# Designing a minibinder against a Hydrogenophaga VOC family protein

The target is a VOC family protein from Hydrogenophaga.

Target sequence: MAITKLRLAYHVHDDVAALSAFYEKALGFEYLFQDADRWLEMKVGDARFALASRAEAAEACRGPVLVFDSDDLEADADAIRRHGGEVTGQRDMGAHGRTLTARDPSGTVFQLFARPKGRHPT

Starting binder: QSYAERFFENLARVPGVSEADLAEYKRRFLAISSEDDADQLARDISEKHGLGPFTQEAIARVILRKLEEQ

Here is the predicted structure of the unmutated complex.
């Protein structure tokens, strides 16, 4: 088992700018960076929250997606399958890492993130 | 408005990004000549300003468009 932390949560919505304005103005979330109308990262204390368009999101889902850091995506994929979950996709982001998308036994979508091999951020 | 102008406008909004930072990032952006250059610039921006890995990848993709114009 190689899960090391909860990396972020992201909510899926096609108008990331409009929805971010709600979180910023009503709840005081802090803007970090917006990429076009596809992705917007925010900070909430020490935690990360983001908005992703449907085109950017890992799966077409309506609820938030939790993302956990993994030290070993392959071992975690095996564990997910052994305990009634399902791996539904993977994405290689090259120098920026890899993601795995899964469903728990209830059908809730989540992701794992692994850092790129051979490089360590400082 | 070009994608690069929009990108730097959004980058200027990042907490803690100074005018000196922006000038440095613009110089490096204009000098991008490889995918490694783009990935490194995206990493340096993200690490200095506390942006997550998904944002880092998004930044890298915007910078990579510079190479596609050449």
């Amino acid at each position: 088992m190689a899960i090391t932390k909860l990396r972020l949560a992201y909510h899926v919505h096609d108008d990331v700018a409009a929805l971010s304005a709600f979180y910023e103005k009503a709840l005081g979330f802090e803007y970090l960076f917006q990429d076009a109308d596809r992705w917007l990262e925010m900070k909430v204390g020490d935690a990360r929250f983001a908005l992703a368009s449907r085109a950017e999101a890992a799966e077409a889902c309506r609820g938030p997606v939790l993302v956990f850091d993994s030290d070993d995506l392959e071992a975690d994929a095996d564990a997910i399958r052994r305990h009634g979950g399902e791996v539904t996709g993977q994405r290689d982001m090259g120098a920026h890492g890899r993601t795995l998308t899964a469903r728990d036994p209830s059908g809730t979508v989540f992701q794992l993130f692994a850092r790129p091999k051979g490089r360590h951020p400082t | 408005q070009s994608y690069a102008e929009r990108f730097f406008e959004n980058l200027a909004r990042v907490p803690g990004v100074s005018e000196a930072d922006l000038a440095e990032y613009k110089r490096r952006f204009l000098a991008i000549s490889s995918e490694d250059d783009a990935d490194q610039l995206a990493r340096d921006i993200s690490e200095k300003h506390g942006l997550g890995p998904f944002t880092q990848e998004a930044i890298a993709r915007v910078i990579l468009r510079k190479l596609e114009e050449q």

All structures and changes in binding described here come from computation rather than experiment.

## The target strand around F33

Our model suggests that the binder substitutions L51R and R61E greatly hinder recognition of the target. Loop residue L51 lies against target L32 and F33, while R61, in helix 4, sits near the like charge of target R91. The variant has no reliable pose. Putting a charge on a hydrophobic patch may cost more than relieving the repulsion gains.

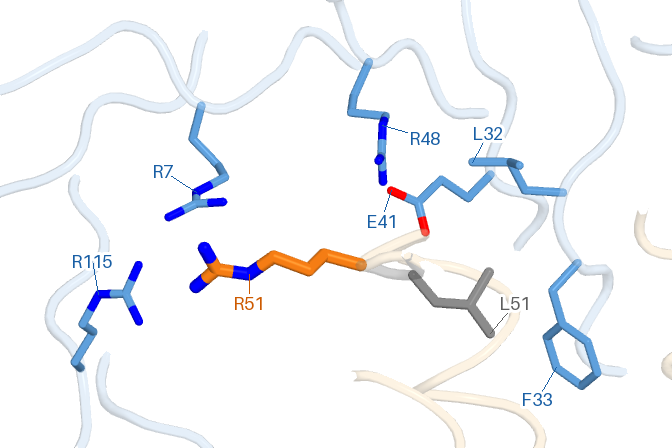
L51R overlaid on the earlier pose near target L32 and F33, with the old side chain gray, the new one orange and target residues blue. In every panel, a dashed line is a polar contact in that particular model; the text follows the consensus of the predictions, so the two can differ.

The predicted affinity conferred by R13K and I59S trails far behind that of the working design. R13 in helix 1 rests on target Y31, and I59 in helix 4 on target F33. The variant cannot be placed confidently, perhaps because serine is too small and polar to cover the F33 ring.

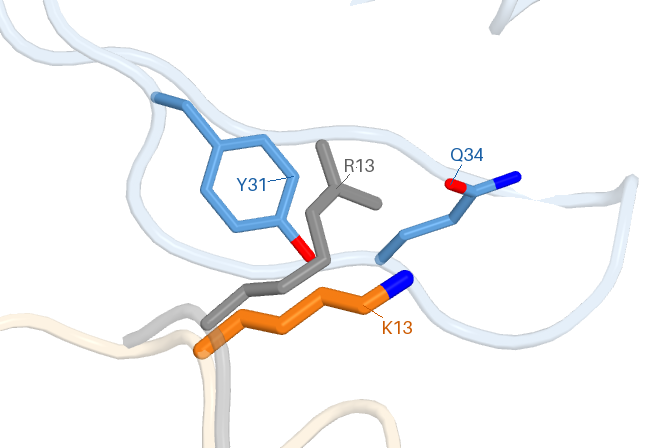
R13K beside target Y31 and Q34.

N10A with Q40R is predicted to weaken binding sharply. N10 in helix 1 hydrogen-bonds through its backbone to target Y31 and also bonds to the backbone of target Q34. Q40 in helix 3 has no steady partner. Alanine cannot make side-chain hydrogen bonds, a possible explanation, but the resulting pose is too uncertain to check.

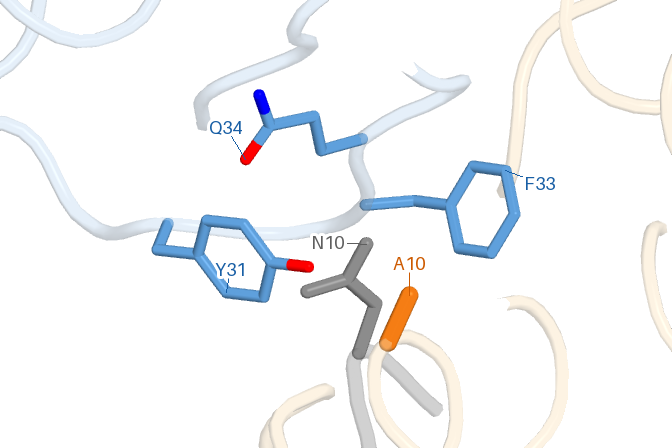
N10A beside target Y31, F33 and Q34.

## Helix 4 and target H96

Given E47V and Q56H, the model would expect much diminished binding. E47 in helix 3 has no consistent contact, whereas Q56 in helix 4 touches and hydrogen-bonds to target H96. No dependable pose emerges, and either substitution could be responsible.

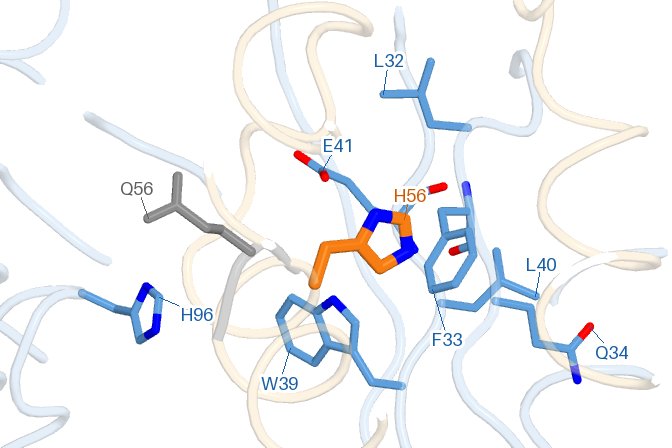
Q56H overlaid on the earlier pose, with target W39, E41 and H96.

The E57L and R61G variant is expected to bind far more weakly than the working design. Binder E57 lies on target M93 and H96 and forms a salt bridge with target R91, though it also approaches the like charge of target E56. Leucine cannot form that bridge, and glycine may destabilize helix 4. The new contacts are uncertain.

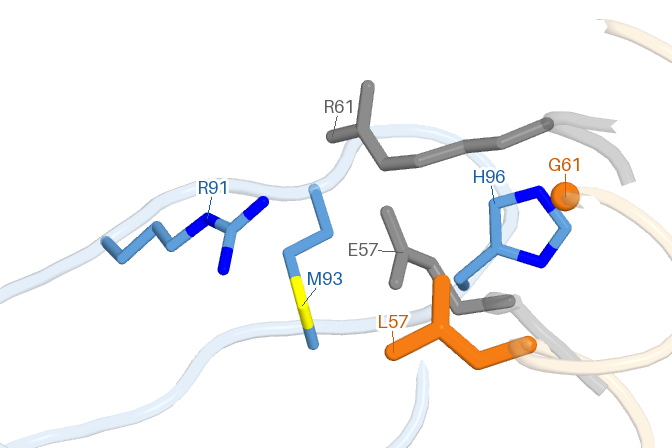
E57L and R61G near target R91, M93 and H96.

## Helices 1 and 4 and the loop after helix 1

With N10F and L11K in place, predicted binding falls steeply. Phenylalanine removes the polar side chain facing target Q34, and lysine puts a charge where L11 meets target F33. Either change could explain why the binder finds no convincing placement.

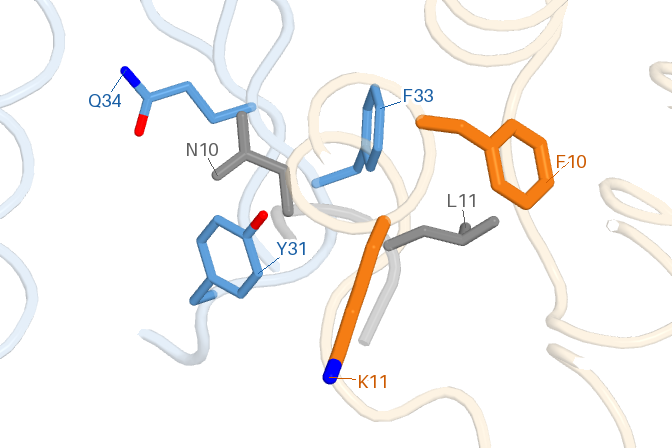
N10F and L11K overlaid on the earlier pose beside target Y31, F33 and Q34.

Our model suggests that L11F and A60V strongly hinder recognition. L11 touches target F33, and A60 in helix 4 touches target H96. Both replacements are hydrophobic but larger, so crowding is a plausible cause, although there is no trustworthy pose to inspect.

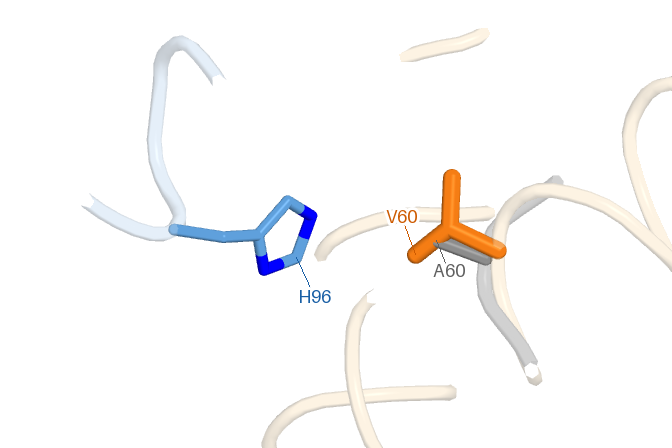
A60V beside target H96.

The computed affinity conferred by P53T and E57W is far below that of the working design. P53 begins helix 4 and fits against target R7 and F113. Threonine gives up its rigid ring, while tryptophan adds considerable bulk near target M93 and H96. The binder's position becomes uncertain.

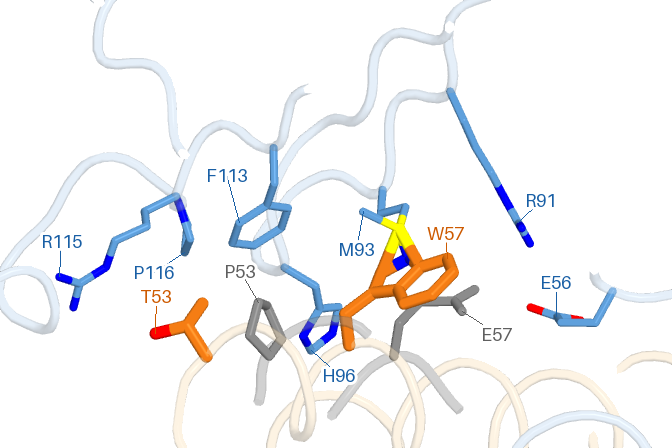
E57W and P53T among target R91, M93, H96 and F113.

N10S with E57Y is predicted to strengthen binding. S10 keeps the hydrogen bonds to target Y31 and Q34 and adds contact with target F33. Y57 still covers target M93 and H96, shedding both the salt bridge to target R91 and the repulsion from target E56. Binder R13 also gains a salt bridge with target E24.

A small polar residue at 10 and a neutral ring at 57 seem to fit, though their contributions cannot be separated. Both enter the working design.

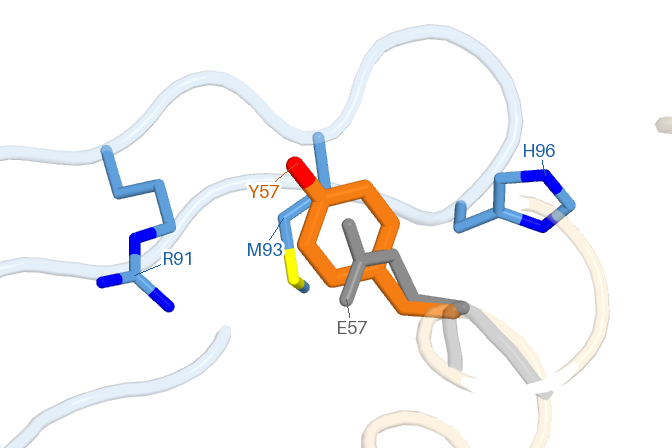
E57Y beside target R91, M93 and H96.

Given V14T and Q56E, the model would expect improved binding. Loop residue V14 touches target F33, whereas T14 rests on target L32 and hydrogen-bonds to its backbone. Threonine resembles valine in shape but has a hydroxyl, which plausibly suits an exposed strand edge. Binder E56 keeps glutamine's packing and hydrogen bond with target H96. Both substitutions are carried forward.

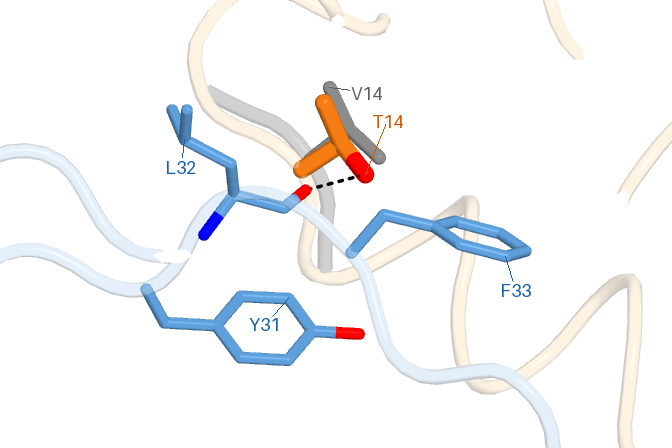
V14T beside target Y31, L32 and F33.

## The target W39 pocket and its surroundings

The E47F and F54E variant is expected to bind much more weakly than the working design. E47 still lacks a steady partner, but F54 in helix 4 occupies a largely hydrophobic pocket that includes target W39, V67, M93 and T99. Burying a carboxylate there is probably costly, and the model offers no reliable complex.

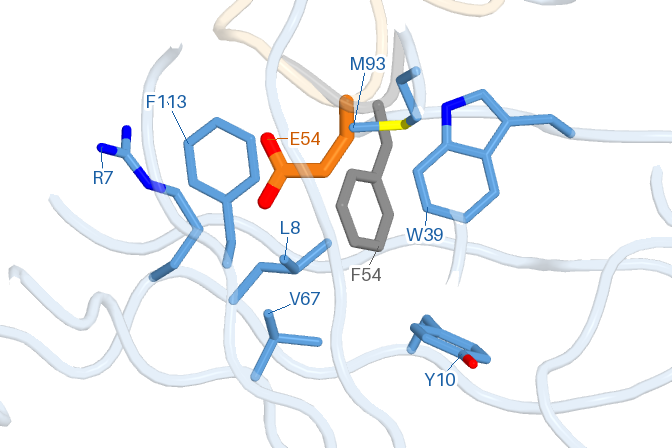
F54E overlaid on the earlier pose among target W39, V67, M93 and F113.

With E56D and R61N in place, predicted binding drops sharply. Binder D56 retains its contacts with target H96. R61 has a salt bridge to target E56 despite nearby target R38 and R91, whereas N61 only grazes target D35 and R91. Binder S10 and L51 also lose contact with target F33, and binder G52 loses its backbone hydrogen bond to target E41. The shorter side chains may let the whole interface shift.

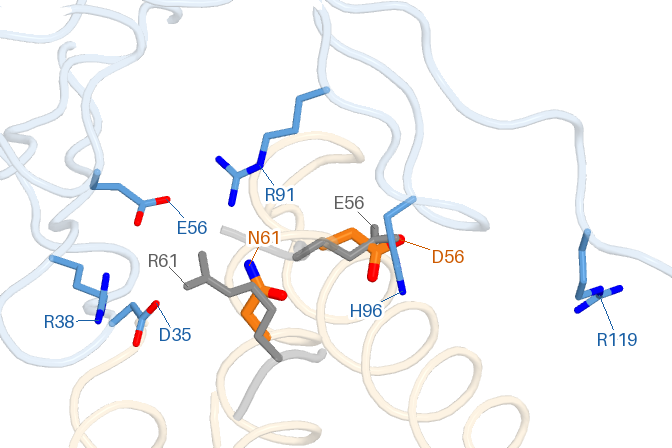
E56D and R61N with target D35, R38, E56, R91, H96 and R119.

Our model suggests that R43Y and A60Y hinder recognition. In helix 3, Y43 keeps arginine's contact with target R119 without the repulsion, and Y60 still touches target H96. Binder F54 gains contacts with target R7 and L8, but binder D39 leaves target A95 and binder L51 leaves target F33. The added bulk may alter how the binder sits.

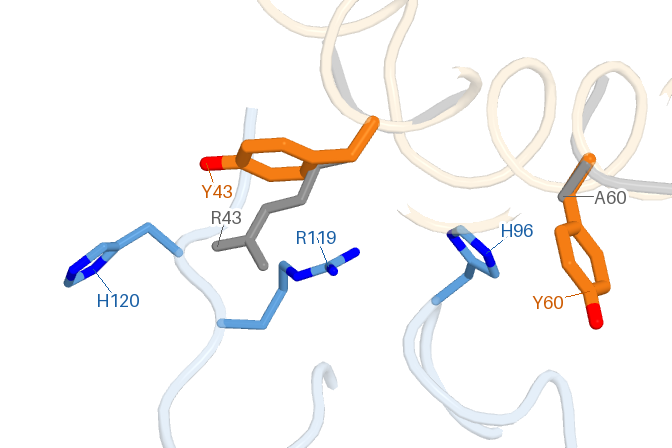
R43Y and A60Y near target H96, R119 and H120.

The predicted affinity conferred by P15V and A60V falls far short of the working design's. Loop residue P15 lies on target E30 and L32, and valine may loosen that loop. The pose is again unreliable. All three variants enlarging A60 fare worse, hinting at limited room beside target H96, though each carries a second substitution.

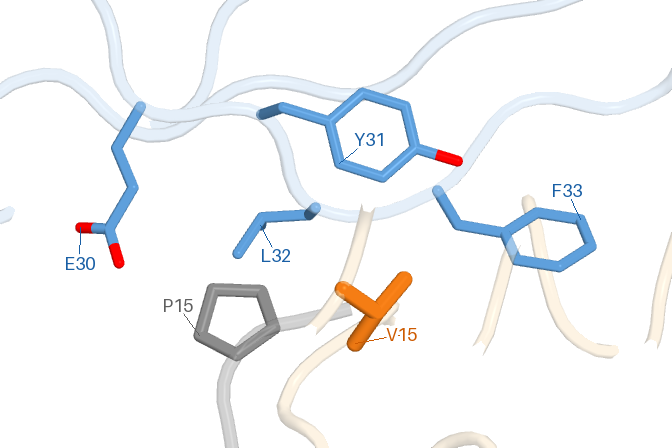
P15V overlaid on the earlier pose beside target E30, Y31, L32 and F33.

## Helices 3 and 4 near target R119

R43Q with V62I is predicted to strengthen binding. Q43 stays against target R119 without opposing its charge. In helix 4, V62 only brushes target D35, whereas the larger I62 packs against both D35 and target F33. Charge relief and fuller packing may outweigh the lost contacts of binder F54 with target F113 and binder R6 with target A36. Both substitutions join the working design, in which binder E47 and E56 now form salt bridges with target R119.

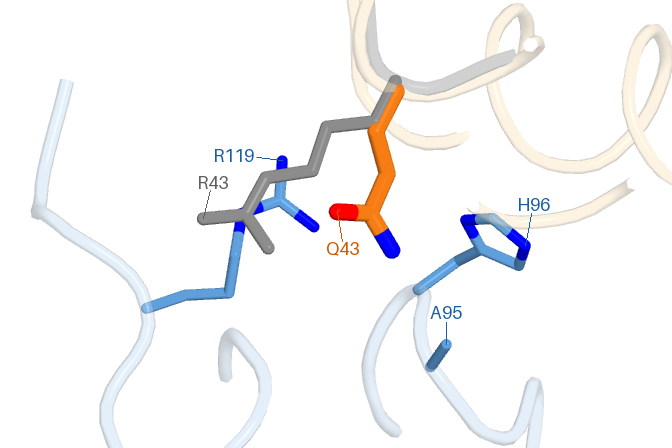
R43Q near target A95, H96 and R119.

Given R13H and E56R, the model would expect greatly diminished binding. Histidine shortens the side chain resting on target Y31. Arginine reverses the charge of binder E56, so its attraction to target R119 would likely become repulsion. No clear binding arrangement is found.

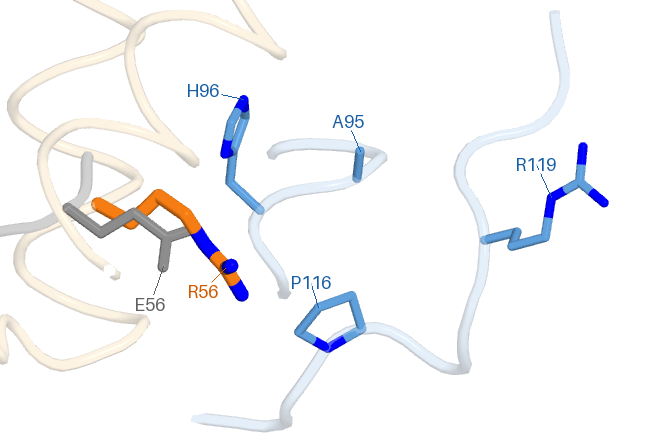
E56R near target A95, H96 and R119.

The E56H and Y57L variant is predicted to show far weaker binding than the working design. H56 still hydrogen-bonds to target H96 but loses the salt bridge to target R119. L57 keeps tyrosine's contacts with target M93 and H96. Binder D39 loses its hold on target A95 and H96, and binder R61 approaches the like charge of target R91. Touching H96 from positions 56 and 57 seems insufficient to preserve the surrounding network.

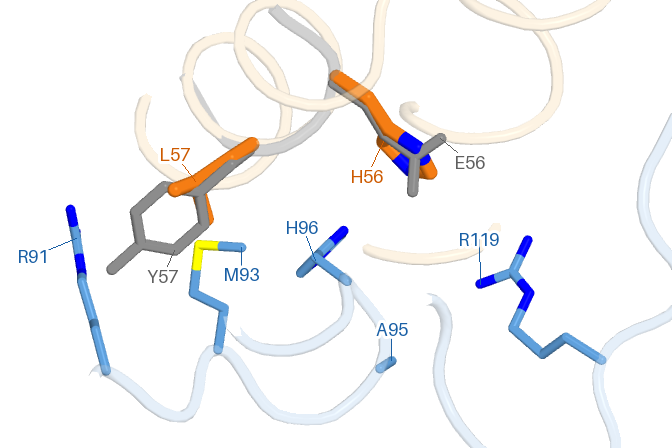
Y57L and E56H among target R91, M93, H96 and R119.

With Q43S and F54I in place, predicted binding falls. S43 scarcely reaches target R119, and binder E47 loses its salt bridge to that residue. I54 touches target W39 but misses target V67, M93 and T99. Hydrophobicity alone may not suffice here, since the pocket appears to need the reach of a ring.

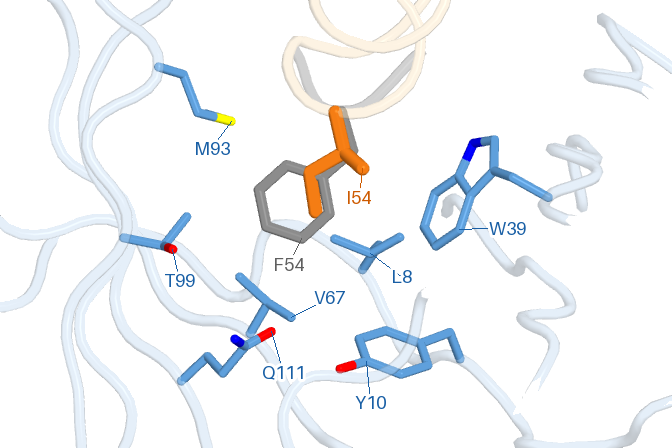
F54I among target W39, V67, M93 and T99.

## What the target wants from a binder

The best design carries N10S, V14T, R43Q, Q56E, E57Y and V62I. It has a confidently modelled interface and is predicted to bind far better than the starting design.

Final binder: QSYAERFFESLARTPGVSEADLAEYKRRFLAISSEDDADQLAQDISEKHGLGPFTEYAIARIILRKLEEQ

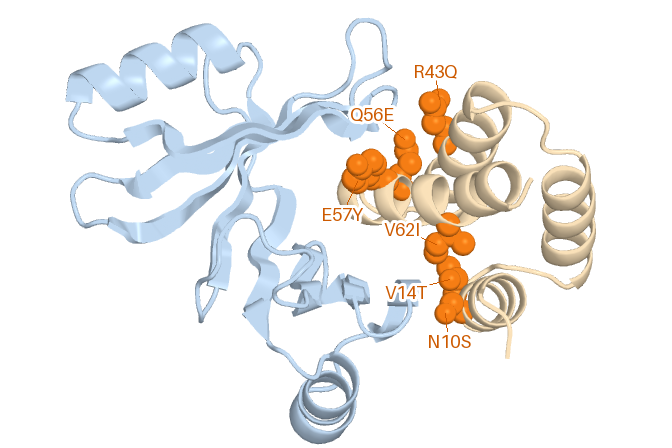
The final complex, with the target pale blue, the binder pale orange and side chains that differ from the start as orange spheres.

Because every variant pairs two substitutions, preferences at single positions remain inferences. The predictions favor hydrophobic cover for target F33 from binder F7, L11, L51, I59 and I62, and an aromatic F54 in the target W39 pocket. Small hydroxyl side chains at binder positions 10 and 14 suit the backbone of target L32 to Q34. The best design also retains binder P15, P53 and T55, the last hydrogen-bonding to target W39 and E41.

Around target H96 and R119, the predictions favor binder D39, a neutral Q43, glutamates at 47 and 56, tyrosine at 57 and a small A60. Binder R61 appears worth keeping despite nearby positive charges, possibly for its salt bridge to target E56.

The predictions argue against charges at binder positions 11, 51 and 54, added bulk at 60, and positive side chains facing target R119.